# Substitutions in a minibinder against a twin-arginine translocation pathway signal protein

The target is a bacterial twin-arginine translocation pathway signal protein, or possibly one domain of it: MTRREAVLQLATMLGATVVGPRLAAASFDLDLAQTGPFAADIALLDEIGDTILPSSDVPGAKAVGIGPFLAMMMTDCYTADEQVPLRAGLRRLDAEFTERFGTGFVSGSPADRTTYLNELDREQREQRLTQGAGAMPHYFRILKELTILGYFSSEVGATQALRYADVPGGYDGNAPYTRGDRAWFS

The starting design is an 87-residue minibinder: SEEEDEKLIKELANEGYNQFKKIKDKRPKSLKDKYRVFQILKILRKLKRLSKNEEIKKEIKEILIEIRNFLESFTVGYIIPKYVEPQ

Backbone model:
């Protein structure tokens, strides 16, 4: 597919009339292979995401390609200055997990991965209580929120997100999540 | 030409941004709106990767960051209220 044809296919998906006549159908699935600052981290990001949203009676985050999605978002939607603490956080996560459990995060047991990410989640919540408005969030908060965004924007997650749309208010104390349907993490 | 392709990319990125801004300003917002904004994000990201013009890539990245900020606020409020629910 030529660059021009790819651009015109994207125009069709956007619905813009300024682009002109329709071209023959072309693949929209551009290779998301990463050459940016997070390309080497995709396997780690897959396991982090899958620990946050593991497989159950529905596929987990790794099955929907969460690792490549996280790498893409951090590369394309974060500034270079924001990427520095994100990369440092991923290195810290793997180093601390290795020190505590004797193996890298990807090679760890599901139980050990869950235990460690619960500790990180507590850490990011505590940081949130003390940091000022406008400060960059803790790196794990960013990973968790992006994981949730990516998963619930997939076909699998969009079906389950529709279930939550039936809750009046959406944000009241009766939270749209029901424990019996899905595990978010832990 | 390559110049024509870059002009087209820029025009489409601006159109995508205008569509996003329309949704951003809408009240009330629905889950369909979130899904459409996420589709716009994916389209703009691919336009950025197709561009060979560094100024256009920078402009698109600034738009992508605005869309990220919107999606983060929408996701927090919808998906995980127990994490951010007031004590």
């Amino acid at each position: 597919m030529t660059r021009r044809e790819a651009v015109l296919q994207l125009a069709t998906m956007l619905g813009a009339t300024v682009v002109g006549p329709r071209l023959a159908a072309a693949s929209f699935d551009l290779d998301l292979a990463q050459t940016g600052p997070f390309a080497a981290d995709i396997a780690l990001l897959d396991e982090i995401g899958d620990t946050i949203l593991p497989s159950s009676d529905v596929p987990g985050a790794k099955a929907v390609g969460i690792g490549p999605f996280l790498a893409m978002m951090m590369t394309d939607c974060y500034t270079a200055d924001e990427q520095v603490p994100l990369r440092a956080g991923l290195r810290r996560l793997d180093a601390e997990f290795t020190e505590r459990f004797g193996t890298g995060f990807v090679s760890g047991s599901p139980a050990d991965r869950t235990t460690y990410l619960n500790e990180l989640d507590r850490e990011q919540r505590e940081q949130r209580l003390t940091q000022g408005a406008g400060a960059m969030p803790h790196y794990f908060r960013i990973l968790k929120e992006l994981t949730i965004l990516g998963y619930f924007s997939s076909e699998v997650g969009a079906t389950q997100a529709l279930r939550y749309a039936d809750v009046p208010g959406g944000y009241d104390g009766n939270a749209p999540y029901t424990r019996g349907d899905r595990a978010w993490f832990s | 030409s390559e110049e024509e392709d870059e002009k087209l990319i820029k025009e489409l990125a601006n159109e995508g941004y205008n569509q996003f801004k329309k949704i951003k300003d809408k009240r009330p917002k629905s889950l369909k709106d979130k899904y459409r904004v996420f589709q716009i994000l994916k389209i703009l990201r691919k336009l950025k990767r197709l561009s060979k013009n560094e100024e256009i890539k920078k402009e698109i990245k600034e738009i992508l960051i605005e869309i990220r900020n919107f999606l983060e606020s929408f996701t927090v409020g919808y998906i995980i209220p127990k994490y951010v629910e007031p004590q």

The site is mostly helical. Binder helices 1 and 2 meet the target's N-terminal helix, where basic R3 and R4 precede nonpolar V7, L10 and L14. Binder helices 2 and 3 cover the target around D76 and C77 and reach its I148 and L149.

All structures and outcomes here are computed rather than measured, with each effect taken from a comparison of predicted interfaces.

## Trial 1: R to G at position 49, R to M at position 68

Once these substitutions enter the starting design, the predicted interaction weakens sharply. Binder G49 loses the salt bridge to target D76. M68 lies against target M73, C77, Y78 and L146, but gives up a salt bridge to E82 and a hydrogen bond to the C77 backbone. Losing charge pairs plausibly hurts, though the two edits cannot be separated. The start remains the running best.

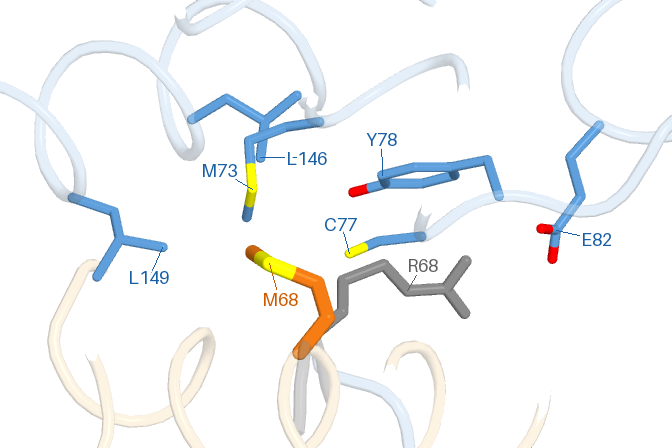
R to M at position 68 near target C77, Y78 and E82, with the old side chain gray, the new one orange and target residues blue. These views use one predicted model apiece and draw its polar contacts as dashes; the text follows the consensus of the predictions, so the two can differ.

## Trial 2: E to D at position 2

Consider this shorter acid, which improves predicted binding. Binder D2 keeps the backbone hydrogen bond to target R3 and adds a salt bridge to it as the pose shifts. The carboxylate probably sits better against the arginine. D2 is carried forward.

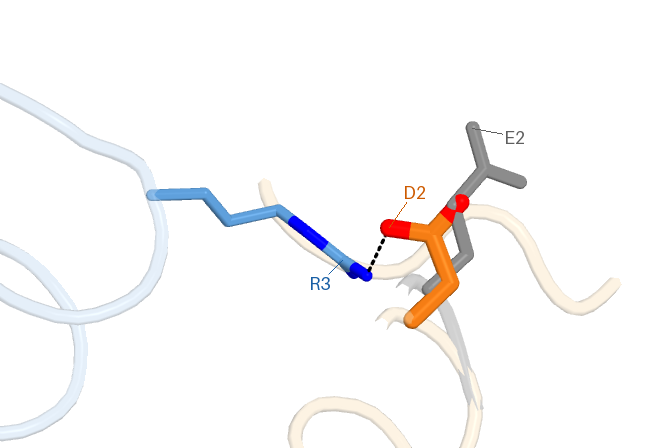
E to D at position 2, with target R3.

## Trial 3: L to W at position 71

The predicted binding verdict on tryptophan here: worsened. Binder L71 only grazes target L149, whereas W71 rests against it. However, the binder moves, and its Y78 loses contact with target I52 and L53. The ring may be too bulky to fit without disturbance, and leucine stays.

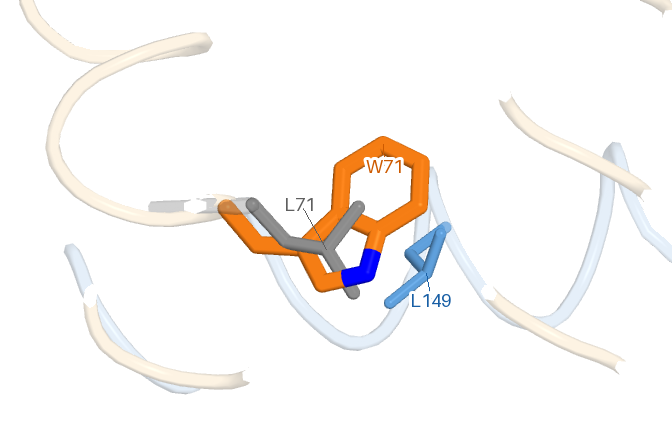
L to W at position 71, with target L149.

## Trial 4: E to R at position 4

Once this charge reversal is introduced, the modelled interaction is essentially unaltered. The binder's glutamate forms a salt bridge with target R4, which the new arginine scarcely reaches. That bridge therefore seems dispensable. The running best keeps E4.

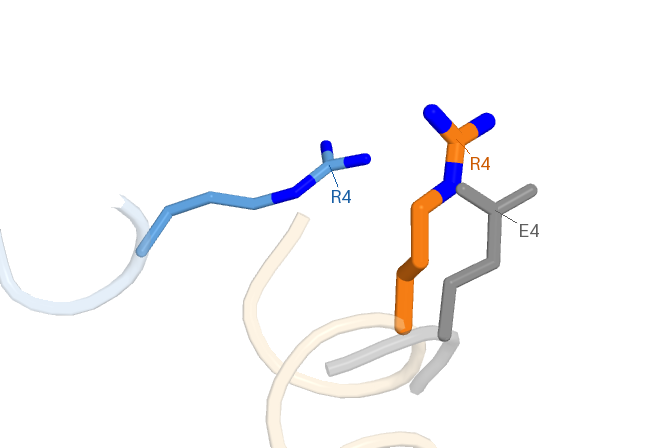
E to R at binder position 4, with target R4.

## Trial 5: D to K at position 5, I to D at position 9

Consider this pair, which worsens predicted binding. Binder D5 bridges to target R3 and R4, while K5 puts a like charge beside R3. D9 gains a bridge to R3 but gives up isoleucine's packing against target V7. Binder D2 and E4 lose their bridges too, so one new charge pair apparently cannot replace the network. Neither substitution is kept.

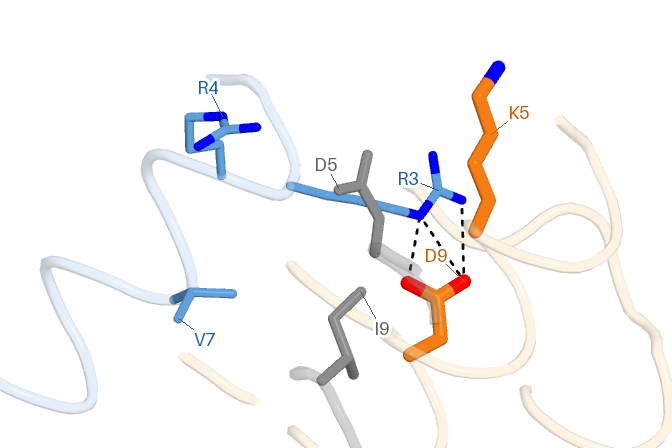
D to K at position 5 and I to D at position 9, with target R3, R4 and V7.

## Trial 6: L to Y at position 47, R to E at position 68

The computed verdict: binding is much worse. Binder Y47 retains contact with target L10, adds V7, and hydrogen bonds to the V7 and A11 backbones. E68 holds none of arginine's contacts, perhaps because target E82 repels it. The binder adopts a different pose, which makes blame hard to assign, and both edits are dropped.

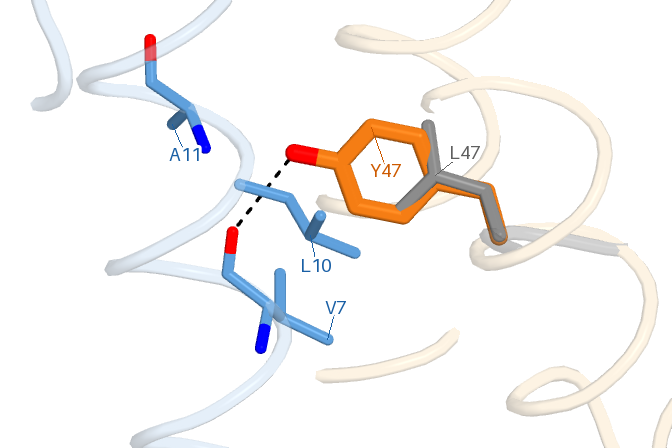
L to Y at position 47, with target V7, L10 and A11 and the old binder overlaid on the new pose.

## Trial 7: F to R at position 38, K to M at position 46

Once these two are introduced, the predicted interaction weakens greatly. Binder R38 still meets target L149 and S153 but loses F69, while M46 touches target L10 and F28 just as lysine does. A charge in the largely nonpolar surroundings of position 38 is a plausible cause, though it is not tested alone. The running best stands.

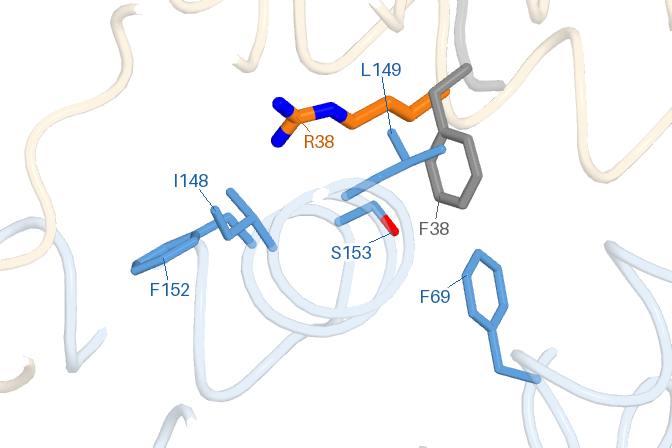
F to R at position 38, with target F69, L149 and S153.

## Trial 8: R to K at position 68

Consider this conservative substitution, which leaves predicted binding about the same. Binder K68 keeps the salt bridge to target E82 while losing C77 and Y78, and binder F38 picks up target M73. This suggests that the positive charge matters more than arginine's particular shape. R68 is retained.

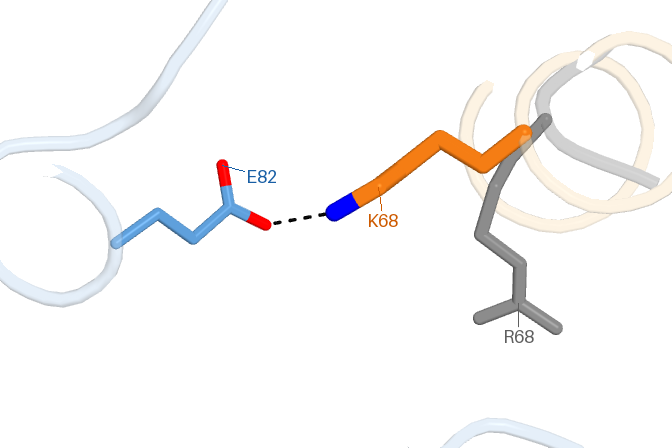
R to K at position 68, with target E82 and the old binder overlaid on the new pose.

## Trial 9: K to Y at position 24, L to F at position 47

The verdict on modelled binding: worsened. Binder position 24 has no lasting target contact with either side chain. F47 adds target V7 to leucine's contact with L10, so lost contacts do not explain the decline. Aromatics may fit poorly at 47, although both examples come with a second edit. The pair is set aside.

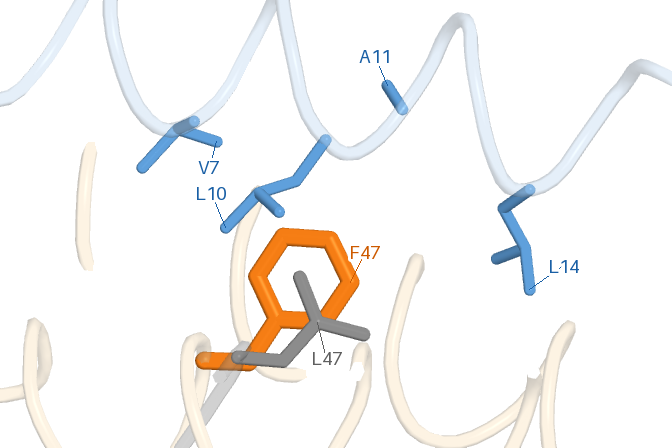
L to F at position 47, with target V7, L10, A11 and L14.

## Trial 10: E to V at position 15, I to M at position 43

Once this pair is in place, the computed interaction weakens markedly. Binder V15 loses glutamate's contact with target L14, while M43 keeps isoleucine's partners L10, M13 and L14. In the shifted pose, binder Q19 stops packing against L14, and binder E72 approaches the like-charged target E145. Either change could contribute, and neither substitution is kept.

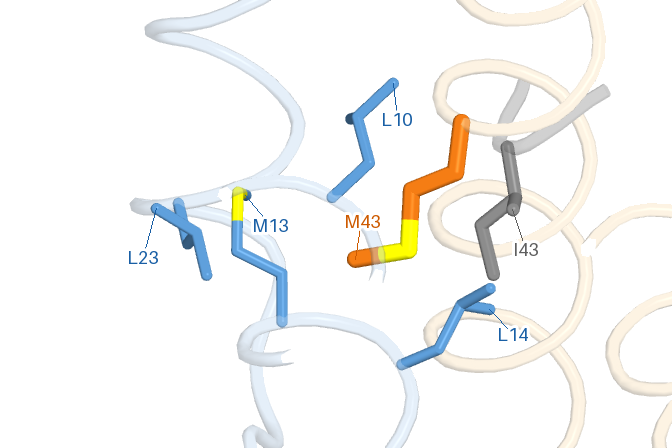
I to M at position 43, with target L10, M13 and L14.

## Trial 11: R to A at position 68, I to V at position 80

Consider these two truncations, which greatly worsen predicted binding. Binder A68 touches only target C77, and V80 loses isoleucine's packing with target I52, L117, D121 and F140. Every variant lacking a positive charge at 68 has fared badly, though always alongside another edit. The running best is unchanged.

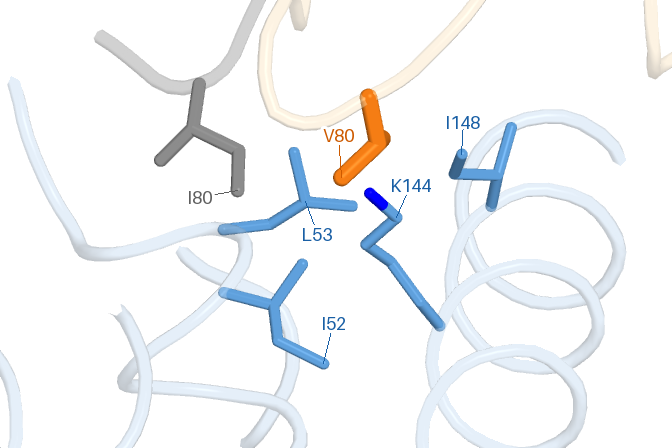
I to V at position 80, with target I52, L53, K144 and I148 and the old binder overlaid on the new pose.

## Trial 12: F to V at position 38, E to I at position 72

The predicted binding verdict: greatly improved. Binder V38 keeps target S153 but lets go of F69 and L149. I72 trades a hydrogen bond to target Y78 for packing against E145 and L146. As the pose shifts, binder K34, L64 and V76 gain contacts with target F152, C77 and E145 respectively, while binder Y78 leaves target I52 and L53.

A nonpolar residue probably suits the neighborhood of E145 better than an acid, and the smaller valine may let the helices resettle. Neither can be credited alone, and both are carried forward.

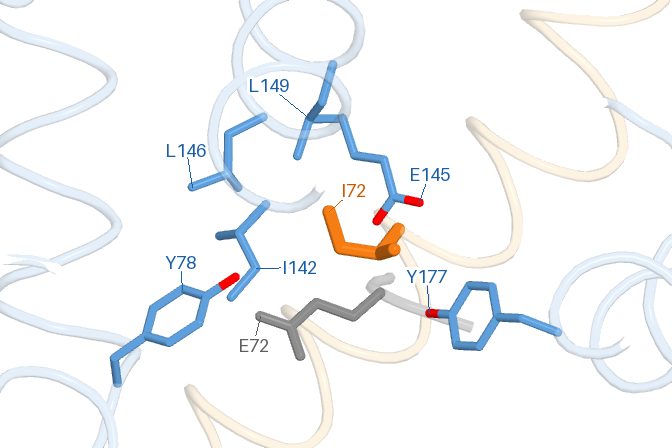
E to I at position 72, with target Y78, E145 and L146.

## Trial 13: R to Y at position 49

Once tyrosine is introduced, the predicted interaction persists much as before. Binder Y49 loses both the contact with target L32 and the salt bridge to D76. Binder R45 and K48 also pair with D76, which may make this bridge redundant. R49 stays.

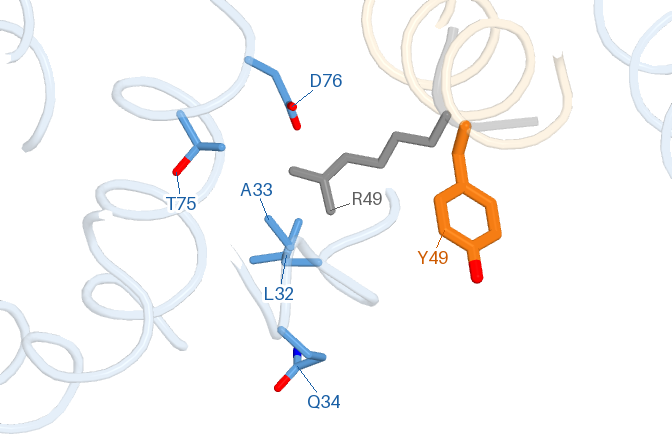
R to Y at position 49, with target L32 and D76.

## Trial 14: Y to I at position 35, R to W at position 45

Consider this more hydrophobic pair, which worsens modelled binding. Binder Y35 brushes target F152, S153 and A158, and I35 only the last. W45 extends arginine's packing with target M72 and D76 to F69, M73 and C77, but sacrifices the D76 salt bridge. The added packing may not repay these losses, and both edits are dropped.

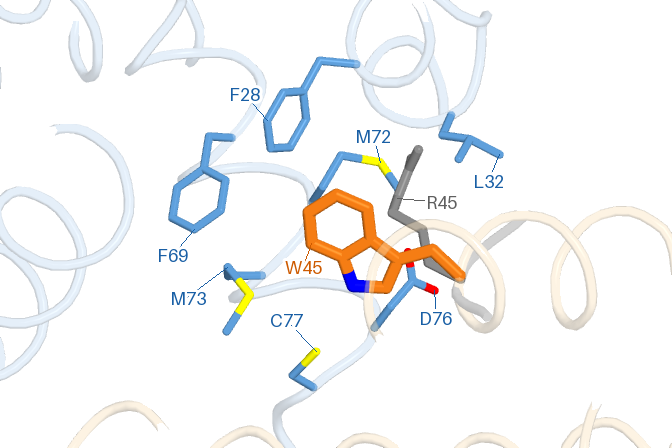
R to W at position 45, with target F69, M72, M73, D76 and C77.

## Trial 15: K to A at position 34

The computed binding verdict on alanine: improved. Binder K34 hydrogen bonds to target S153 and the F152 backbone, whereas A34 only skims S153. The pose shifts, and binder Q19, L31 and Y35 gain packing with target V18, F152 and S154 respectively, although binder K48 loses its bridge to D76. A small side chain may allow a closer fit. A34 joins the running best.

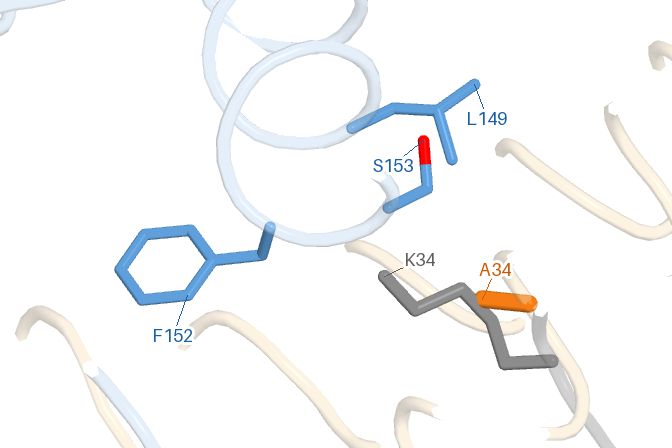
K to A at position 34, with target L149, F152 and S153.

## Trial 16: L to K at position 64

Once lysine is introduced, the modelled interaction holds about steady. Binder L64 lies against target D76 and C77, while K64 loses C77 and forms a salt bridge with D76. The exchange appears roughly even, and L64 is retained.

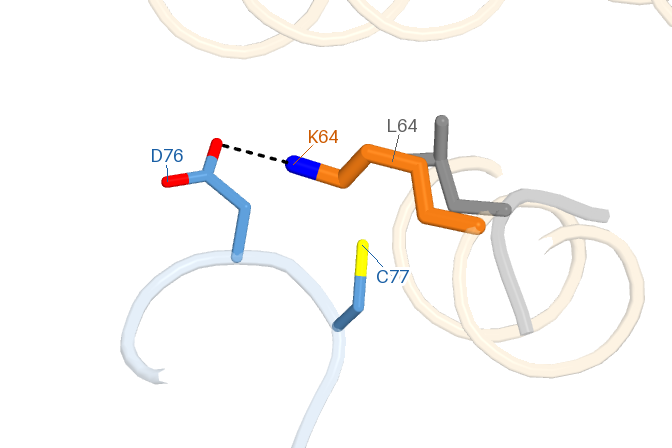
L to K at position 64, with target D76 and C77.

## The resulting design

The overall best carries E to D at position 2, K to A at 34, F to V at 38 and E to I at 72. It is predicted to bind far better than the start, with a confidently modelled interface.

Its sequence is: SDEEDEKLIKELANEGYNQFKKIKDKRPKSLKDAYRVVQILKILRKLKRLSKNEEIKKEIKEILIEIRNFLISFTVGYIIPKYVEPQ

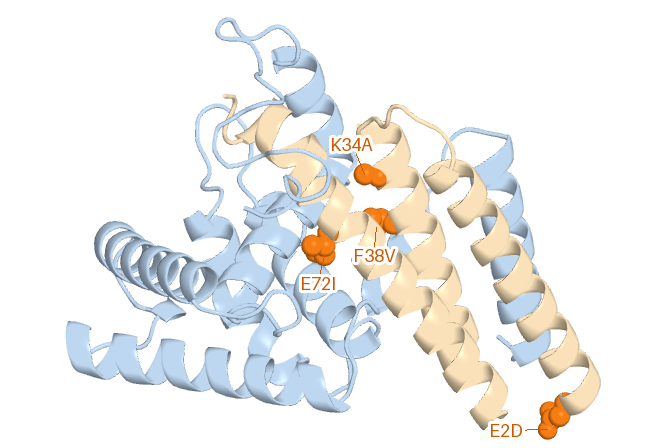
The whole final complex, with the target pale blue, the binder pale orange and side chains that differ from the start as orange spheres.

## What this target wants from a binder

The predictions favor acids facing target R3 and R4, notably aspartate at binder positions 2 and 5. Nonpolar binder I9, I43, L47 and L50 cover the rest of that target helix. Opposite target D76 and E82, the favored designs have positive charges: arginine at binder 45, and arginine or lysine at 68. Along target E145 to S153, they have nonpolar packing from binder L71 and I72, a small residue at 34, and valine at 38, tested only together with I72. Binder positions 4, 49 and 64 tolerate the substitutions tried.

The predictions disfavor tryptophan at binder 71. Paired edits also suggest avoiding lysine at 5, arginine at 38, aromatics at 45 or 47, loss of the positive charge at 68, and disruption of the packing around target L14. Larger side chains often touch more of this target without improving predicted binding, so judge each by how the whole binder settles.